Mutating a nanobody against a Chloroflexota nitroreductase

The target was a nitroreductase from Chloroflexota.

Target sequence: MKEEIERALQTDSLIDITTTGRMTGQSHRIEIAFHYLDQDIYISGMPGRRDWYANLVANPEFTLHLKQSIQADIPAIATPILDEAQRRKVLANIIQKWGRQNELESFVKNSPLVEVQLNIGENTA

Starting nanobody, numbered sequentially along the chain: QVQLVESGGGLVQAGGSLRLSCAASGFSVEGNYAAWYRQAPGKEREWVAAITRGGSDTRYADSVKGRFTISRDNAKNTVYLQMNSLKPEDTAVYYCNVRRPIRGPFYLSYWGQGTQVTVSA

In silico complex, binder last:
């Protein structure tokens, strides 16, 4: 399980995420690109407001859906990256892959960015 | 052996306050993501509050914002949930959750047994 997921993170480029609507409490499932960089998962978008980001800020829990190399639904948690230096480091890498290096300052200032952690097991007393 | 033990639940009248504790043993809560969840009868478990590694980044569900406060005492290896202005809708079993990173983006999730909070009208 963990090995299959790790391989998918290295090879896949698109996932779905299911978030909880901030106002409605309803599930919202969308397709989105992710970025696996130095064993960390990031999700970003173009500068400006994004509903998926607002939902994750209001409720950090979501489901990450692998759908390309394998099919898996993984409980996940999102942490917004707000520190400017950390945002610059991560976003520079992401936008280079998109061919948008000349827009770095706009992304650092206004782009939604979250780090994602994946729950791969439960341990209880 | 890792354990999380919740305490501090009970019966309280609406408008009252309770402080929940989640004492950890077998690993340190310092630097780890911790959260409180609750589950009312017949409903799915829902996230209530979270505190991140640094302790200054706290987040709350809209339903509890302004009334509940999550905190952590690293010296006592304990996570707290201060619940003020309690409402009957807050009646639930409250669960502590601590996430221990293992490698890369992966974590193991540890849960306590839960503590009952009952808020009477």
């Amino acid at each position: 399980m963990k090995e299959e997921i790790e391989r998918a993170l290295q090879t896949d480029s698109l996932i779905d995420i299911t978030t909880t609507g901030r106002m409605t409490g309803q599930s919202h499932r969308i397709e989105i690109a992710f970025h696996y960089l130095d064993q960390d998962i990031y999700i970003s978008g173009m500068p400006g407001r994004r509903d998926w980001y607002a939902n994750l800020v209001a409720n950090p829990e979501f489901t990450l859906h692998l759908k390309q190399s394998i099919q898996a639904d993984i409980p996940a948690i999102a942490t917004p990256i707000l520190d400017e230096a950390q945002r610059r480091k991560v976003l520079a890498n992401i936008i280079q892959k998109w061919g948008r290096q000349n827009e770095l300052e706009s992304f650092v200032k206004n782009s939604p960015l979250v780090e994602v952690q994946l729950n791969i097991g439960e341990n209880t007393a | 052996q890792v354990q999380l033990v919740e305490s501090g639940g009970g019966l309280v009248q609406a408008g009252g306050s309770l402080r929940l504790s989640c004492a950890a043993s077998g690993f340190s809560v310092e630097g780890n993501y911790a959260a409180w969840y609750r589950q009312a009868p017949g409903k799915e478990r829902e996230w209530v509050a979270a505190i991140t590694r640094g302790g200054s980044d706290t987040r709350y569900a809209d339903s509890v914002k302004g009334r509940f406060t999550i905190s952590r005492d690293n010296a006592k290896n304990t996570v707290y949930l201060q619940m003020n202005s309690l409402k009957p809708e807050d009646t639930a079993v409250y669960y502590c959750n601590v996430r221990r990173p293992i490698r890369g983006p992966f974590y193991l999730s540890y849960w306590g047994q839960g503590t009952q909070v009952t808020v009477s009208a």

Nothing was measured in a lab: every structure and every outcome came from computational prediction.

The first step was F106→G in the nanobody's CDR3 loop, where the phenylalanine lay against target residues K2, I5, E6, L9, L118 and I120. The mutation made predicted binding far weaker, so the starting design remained the reference, the best design so far. The variant could not be placed on the target with confidence. Glycine has no side chain, and it probably left bare a largely hydrophobic patch between a target helix and strand.

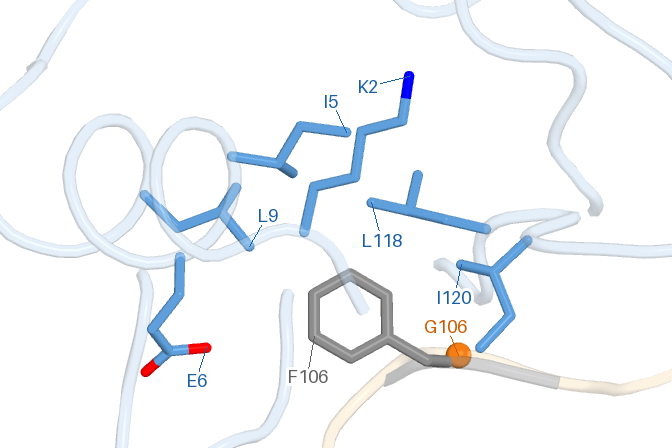
F106→G, with the old side chain in gray, the new residue in orange, and target K2, I5, E6, L9, L118 and I120 in blue. Dashes in these pictures mark polar contacts in a single prediction; only those that persist from model to model count as bonds in the text.

Next, F106→N replaced the same ring on the same patch with a small amide. With this mutation, the hold on the target was expected to weaken sharply, and the reference stood. Again, no reliable bound arrangement emerged. Asparagine is likely too short and polar to cover the target's leucines and isoleucines.

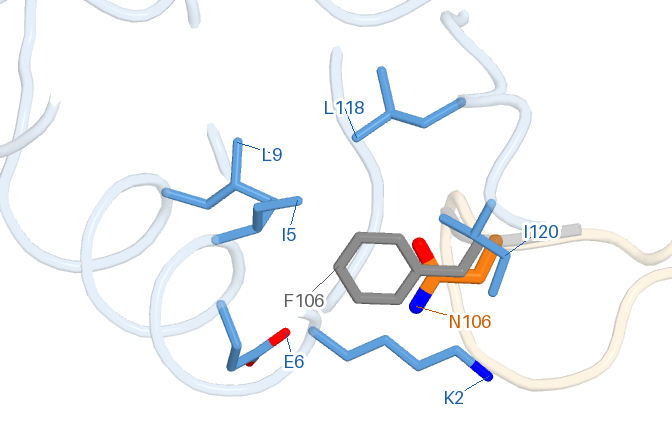
F106→N with target K2, I5, E6, L9, L118 and I120.

The third step, S28→T, changed a CDR1 serine that had no lasting contact with the target. The result was a tighter predicted binder, and it became the reference. The threonine did not engage the target either, although a salt bridge appeared elsewhere, between framework D62 and target R22. Nothing at the mutated position explained the gain.

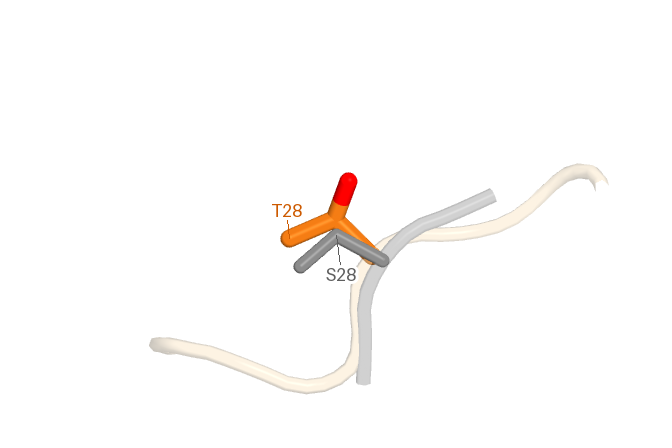
S28→T, with no target residue near enough to show.

P105→V + F106→V altered neighbors in CDR3. The proline rested on target Y36 and I41 and shared a backbone hydrogen bond with target L118, while the phenylalanine covered its helix and strand patch. This variant was modelled to bind far worse and was dropped. Its position on the target was uncertain. Valine is hydrophobic but has neither proline's rigidity nor phenylalanine's reach, so either mutation could have been responsible.

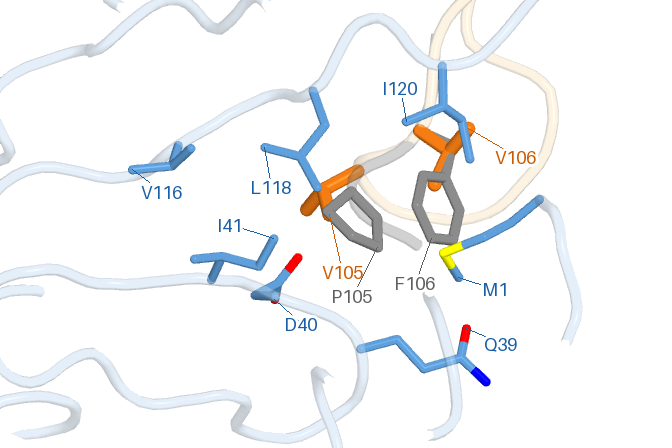
P105→V + F106→V with target M1, Q39, D40, I41, V116, L118 and I120.

P101→R replaced another CDR3 proline, one with no consistent partner on the target. It made predicted binding far stronger and joined S28→T in the reference. The arginine formed a salt bridge with target D40. Elsewhere, nanobody R53 paired with target E115 and nanobody W47 met target A58, while nanobody R103 no longer sat close to the like charge of target K2. Some packing on target P60 and L118 was lost. Giving an acidic side chain a positive partner probably helped, and removing the proline may also have let the loop settle differently.

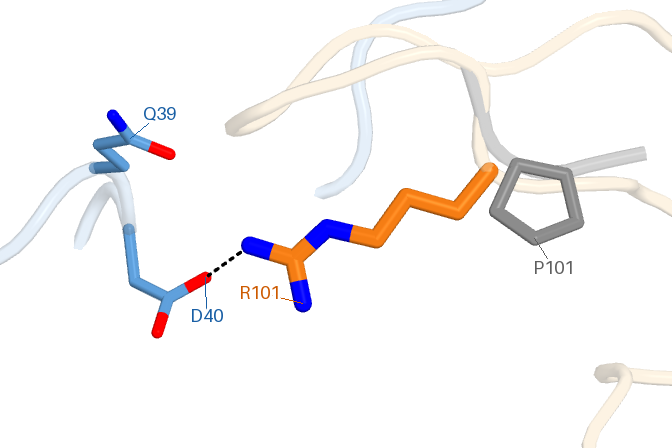
P101→R with target Q39 and D40.

The sixth step was G104→R + L108→V, both in CDR3. The glycine only grazed target Q39, and the leucine lay on target I120 and G121. With the pair applied, binding was expected to weaken greatly, and neither was kept. R104 contacted target Q39 and formed a salt bridge with D40, but the bridges from nanobody R101 and R53 disappeared. V108 retained target G121 and lost I120. The new arginine may have displaced R101 from its partner, though its effect could not be separated from that of the shorter valine.

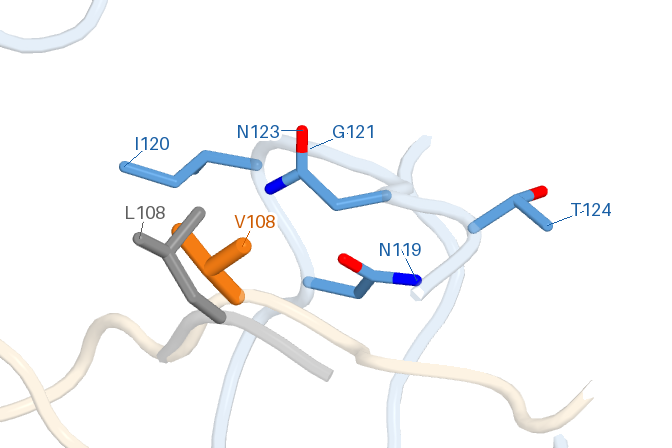
L108→V with target N119, I120, G121, N123 and T124.

T52→S + R103→S changed a CDR2 threonine that brushed target T79 and a CDR3 arginine that formed a salt bridge with target E6. The resulting nanobody was predicted to bind about as tightly as the reference, which stayed in place. S52 still skimmed target T79, S103 lightly touched target K2, and nanobody R59 picked up target V57. The bridge to E6 seemed dispensable, perhaps because exposed charges are already well satisfied by water.

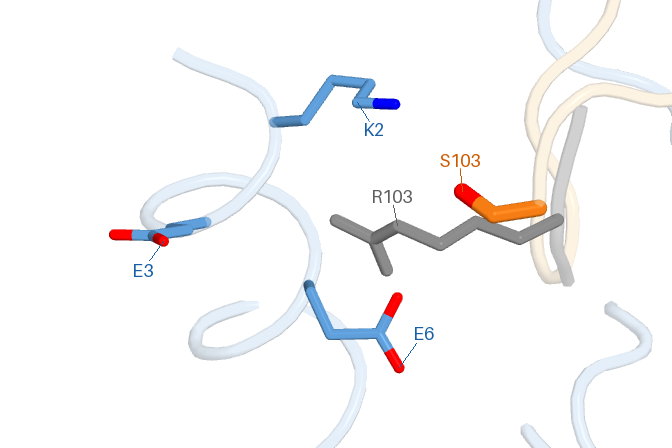
R103→S with target K2, E3 and E6.

G55→V added a side chain at a CDR2 position with no stable target contact. This variant was computed to bind much like the reference and was not retained. The valine found no partner, although nanobody R101 gained a hydrogen bond to the backbone of target Q39. The added bulk probably sat too far from the target to matter.

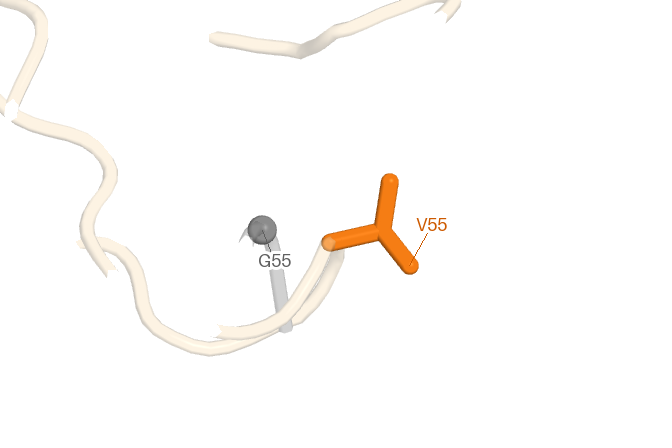
G55→V, with no target residue close enough to draw.

D57→E lengthened a nearby CDR2 aspartate, also without a regular partner on the target. It made essentially no difference to predicted binding, so the reference held. The glutamate reached target L82, but a flexible, charged side chain touching a leucine presumably offered little.

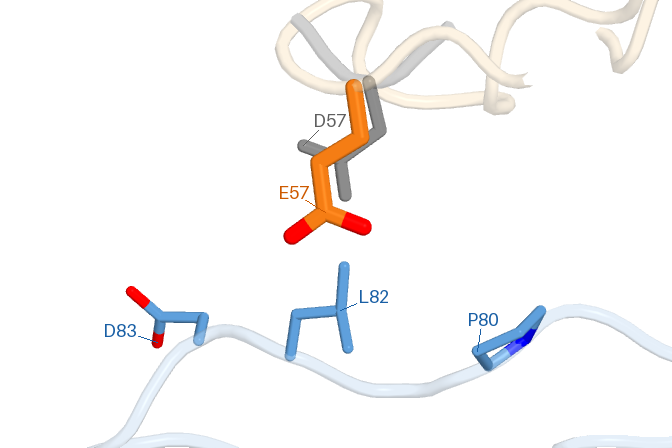
D57→E with target P80, L82 and D83.

The tenth step was Y107→M. This CDR3 tyrosine leaned on target Q117, and its backbone was hydrogen bonded to those of target L118 and I120. With methionine there, binding was expected to weaken, and the tyrosine stayed. M107 kept the backbone bonds and touched target I77, Q117, L118 and N119, so lost contacts did not explain the result. A flat, stiff ring may support this stretch better than a flexible chain. Nanobody R103 also came near target K2 again, a possible source of repulsion.

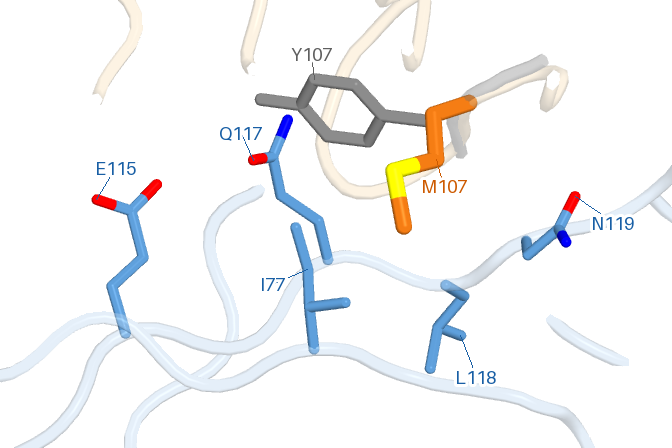
Y107→M with target I77, E115, Q117, L118 and N119.

G104→N + S109→T changed the glycine beside target Q39 and a CDR3 serine that touched target E122 while pairing, backbone to backbone, with G121 and N123. The result was a far looser predicted binder than the reference and was discarded. There was no trustworthy complex to inspect. Asparagine may have disturbed the loop's shape, or the branched threonine may have crowded the backbone pairing.

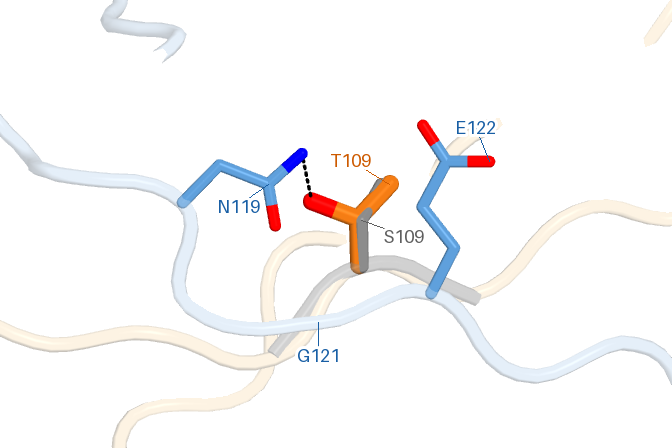
S109→T with target N119, G121 and E122.

R103→S then came on its own, replacing the arginine that paired with target E6. This variant was predicted to bind about the same, leaving the reference unchanged. The serine formed a hydrogen bond with target K2. That may have offset the lost salt bridge, or neither interaction may have counted for much.

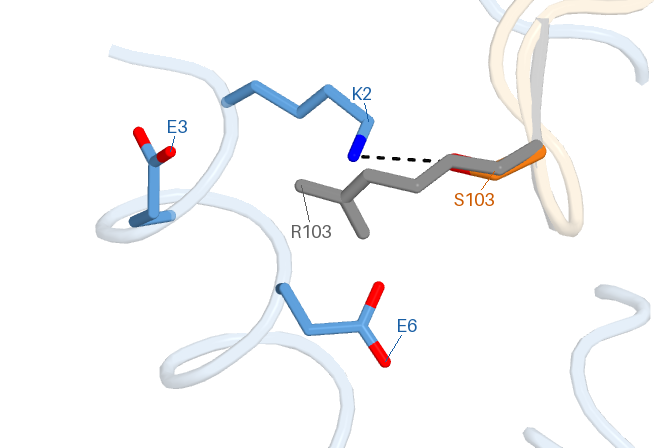
R103→S alone, with target K2, E3 and E6.

S56→G + R99→L involved a CDR2 serine with no persistent target contact and a CDR3 arginine that formed a salt bridge with target E61 and lay against I77. Together they made predicted binding stronger, and both entered the reference. G56 stayed out of contact, while L99 sat against target I77 and Q117. Nanobody R53 gained a salt bridge to target D40, R101 bonded to the target Q39 backbone, and T52 settled onto target T79. Besides the E61 bridge, framework hydrogen bonds to target E61 and E122 were lost, as was the contact of nanobody L108 with target I120. Leucine may suit the nonpolar I77 surface, and glycine may have relaxed CDR2, but neither was tested alone.

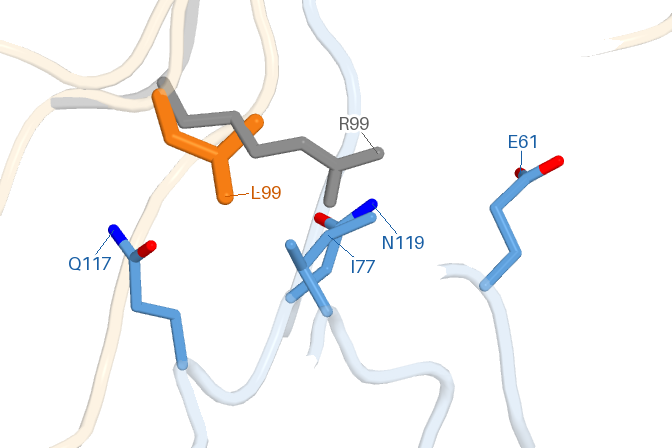
R99→L with target E61, I77, Q117 and N119.

G104→M changed only the glycine that skimmed target Q39. With it applied, binding was expected to weaken severely, and it was set aside. The methionine pressed against Q39, but nanobody R101 lost its bond to that residue's backbone. The salt bridges from nanobody R53 to target D40 and from nanobody D62 to target R22 also vanished. Glycine can adopt backbone angles that strain other residues, and the loop may depend on that freedom.

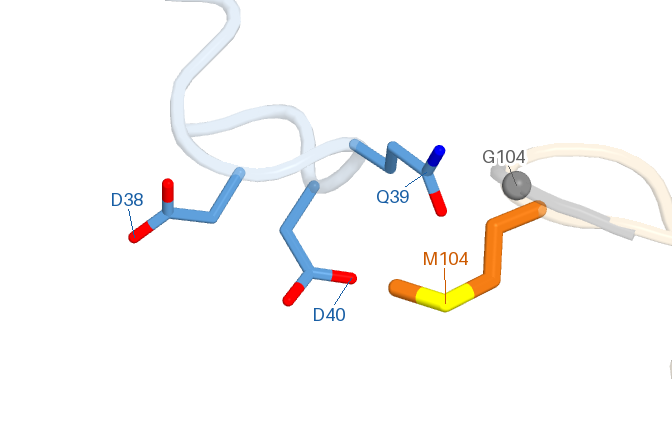
G104→M with target D38, Q39 and D40.

Y107→L exchanged the ring resting on target Q117 for a branched aliphatic side chain. The resulting nanobody was a far looser predicted binder, so the reference stood. Leucine preserved the backbone bonds and touched target Q117 and L118. Farther away, nanobody Y37, W47 and T52 lost contact with target E61, A58 and T79, respectively, while nanobody Y33 and R59 gained target E61 and P60. These shifts suggested that the tyrosine helped seat the whole nanobody, something hydrophobicity alone did not reproduce.

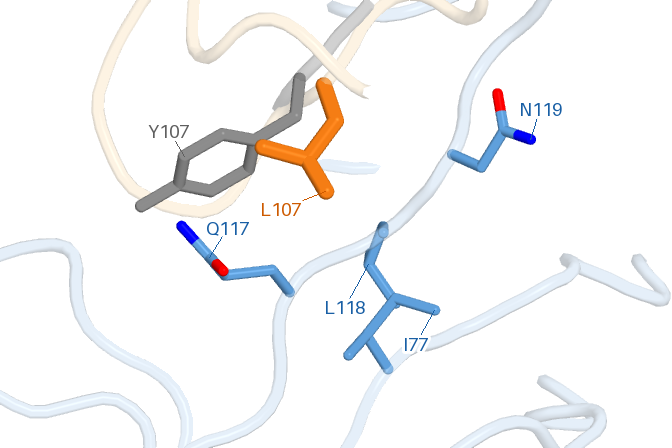
Y107→L with target I77, Q117, L118 and N119.

P105→Y replaced the proline nestled against target Y36, I41 and L118. This variant was modelled to bind worse and was not carried forward. Tyrosine kept those contacts, added target L9, Q39 and D40, and made a new backbone hydrogen bond with Q39. However, nanobody R101 lost its own bond to that residue, and nanobody D62 and Q3 parted from target R22 and A125. Proline's compact shape and constrained backbone were probably worth more than the extra reach.

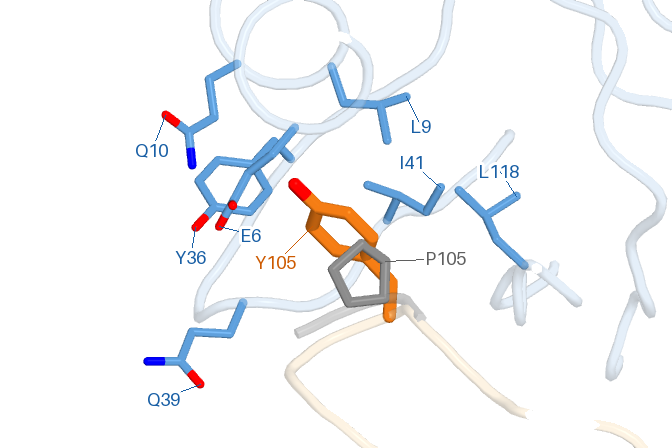
P105→Y with target E6, L9, Q10, Y36, Q39, I41 and L118.

T52→S + G104→R changed the threonine now lying on target T79 and the glycine at the edge of target Q39. The pair made predicted binding far weaker and was rejected. S52 only brushed T79. R104 contacted Q39 and formed a salt bridge with target D40, while nanobody R53 and R101 lost theirs to it. Competition for D40 and a distorted loop would fit the earlier results at position 104, although the serine may have contributed.

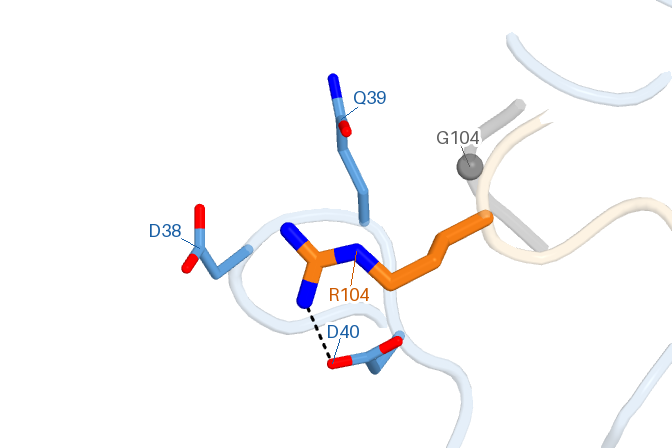
G104→R with target D38, Q39 and D40.

The best design overall came from step thirteen and carried S28→T + S56→G + R99→L + P101→R. It was predicted to bind far better than the starting nanobody, with a confidently modelled interface.

Final sequence: QVQLVESGGGLVQAGGSLRLSCAASGFTVEGNYAAWYRQAPGKEREWVAAITRGGGDTRYADSVKGRFTISRDNAKNTVYLQMNSLKPEDTAVYYCNVLRRIRGPFYLSYWGQGTQVTVSA

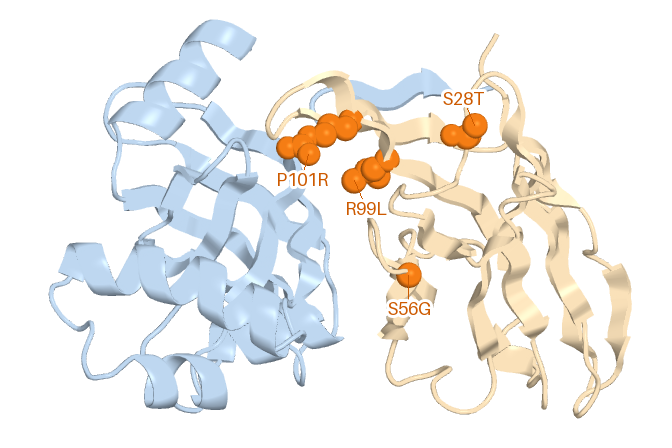
The final complex, with the target in pale blue, the nanobody in pale orange, and side chains that differ from the start as orange spheres.

For this target, the predictions favor a CDR3 whose backbone, at positions 105, 107 and 109, pairs with the target stretch from L118 to N123. They favor glycine at 104, proline at 105 against target Y36 and I41, phenylalanine at 106 over target I5, L118 and I120, and tyrosine at 107 on target Q117. Around that core, they favor positive charge facing target D40 and E115, supplied by nanobody R101 and R53, with R101 the clearest single gain. Leucine at 99, against target I77, was favored together with glycine at 56, and threonine at 28 helped without a direct contact. Nanobody positions 55, 57 and 103 tolerated the mutations tried.

The predictions argue against shrinking F106, trading Y107 for an aliphatic side chain, or replacing P105 or G104. They also warn against judging a mutation by its own new contacts, since several replacements touched more of the target while the design as a whole fared worse.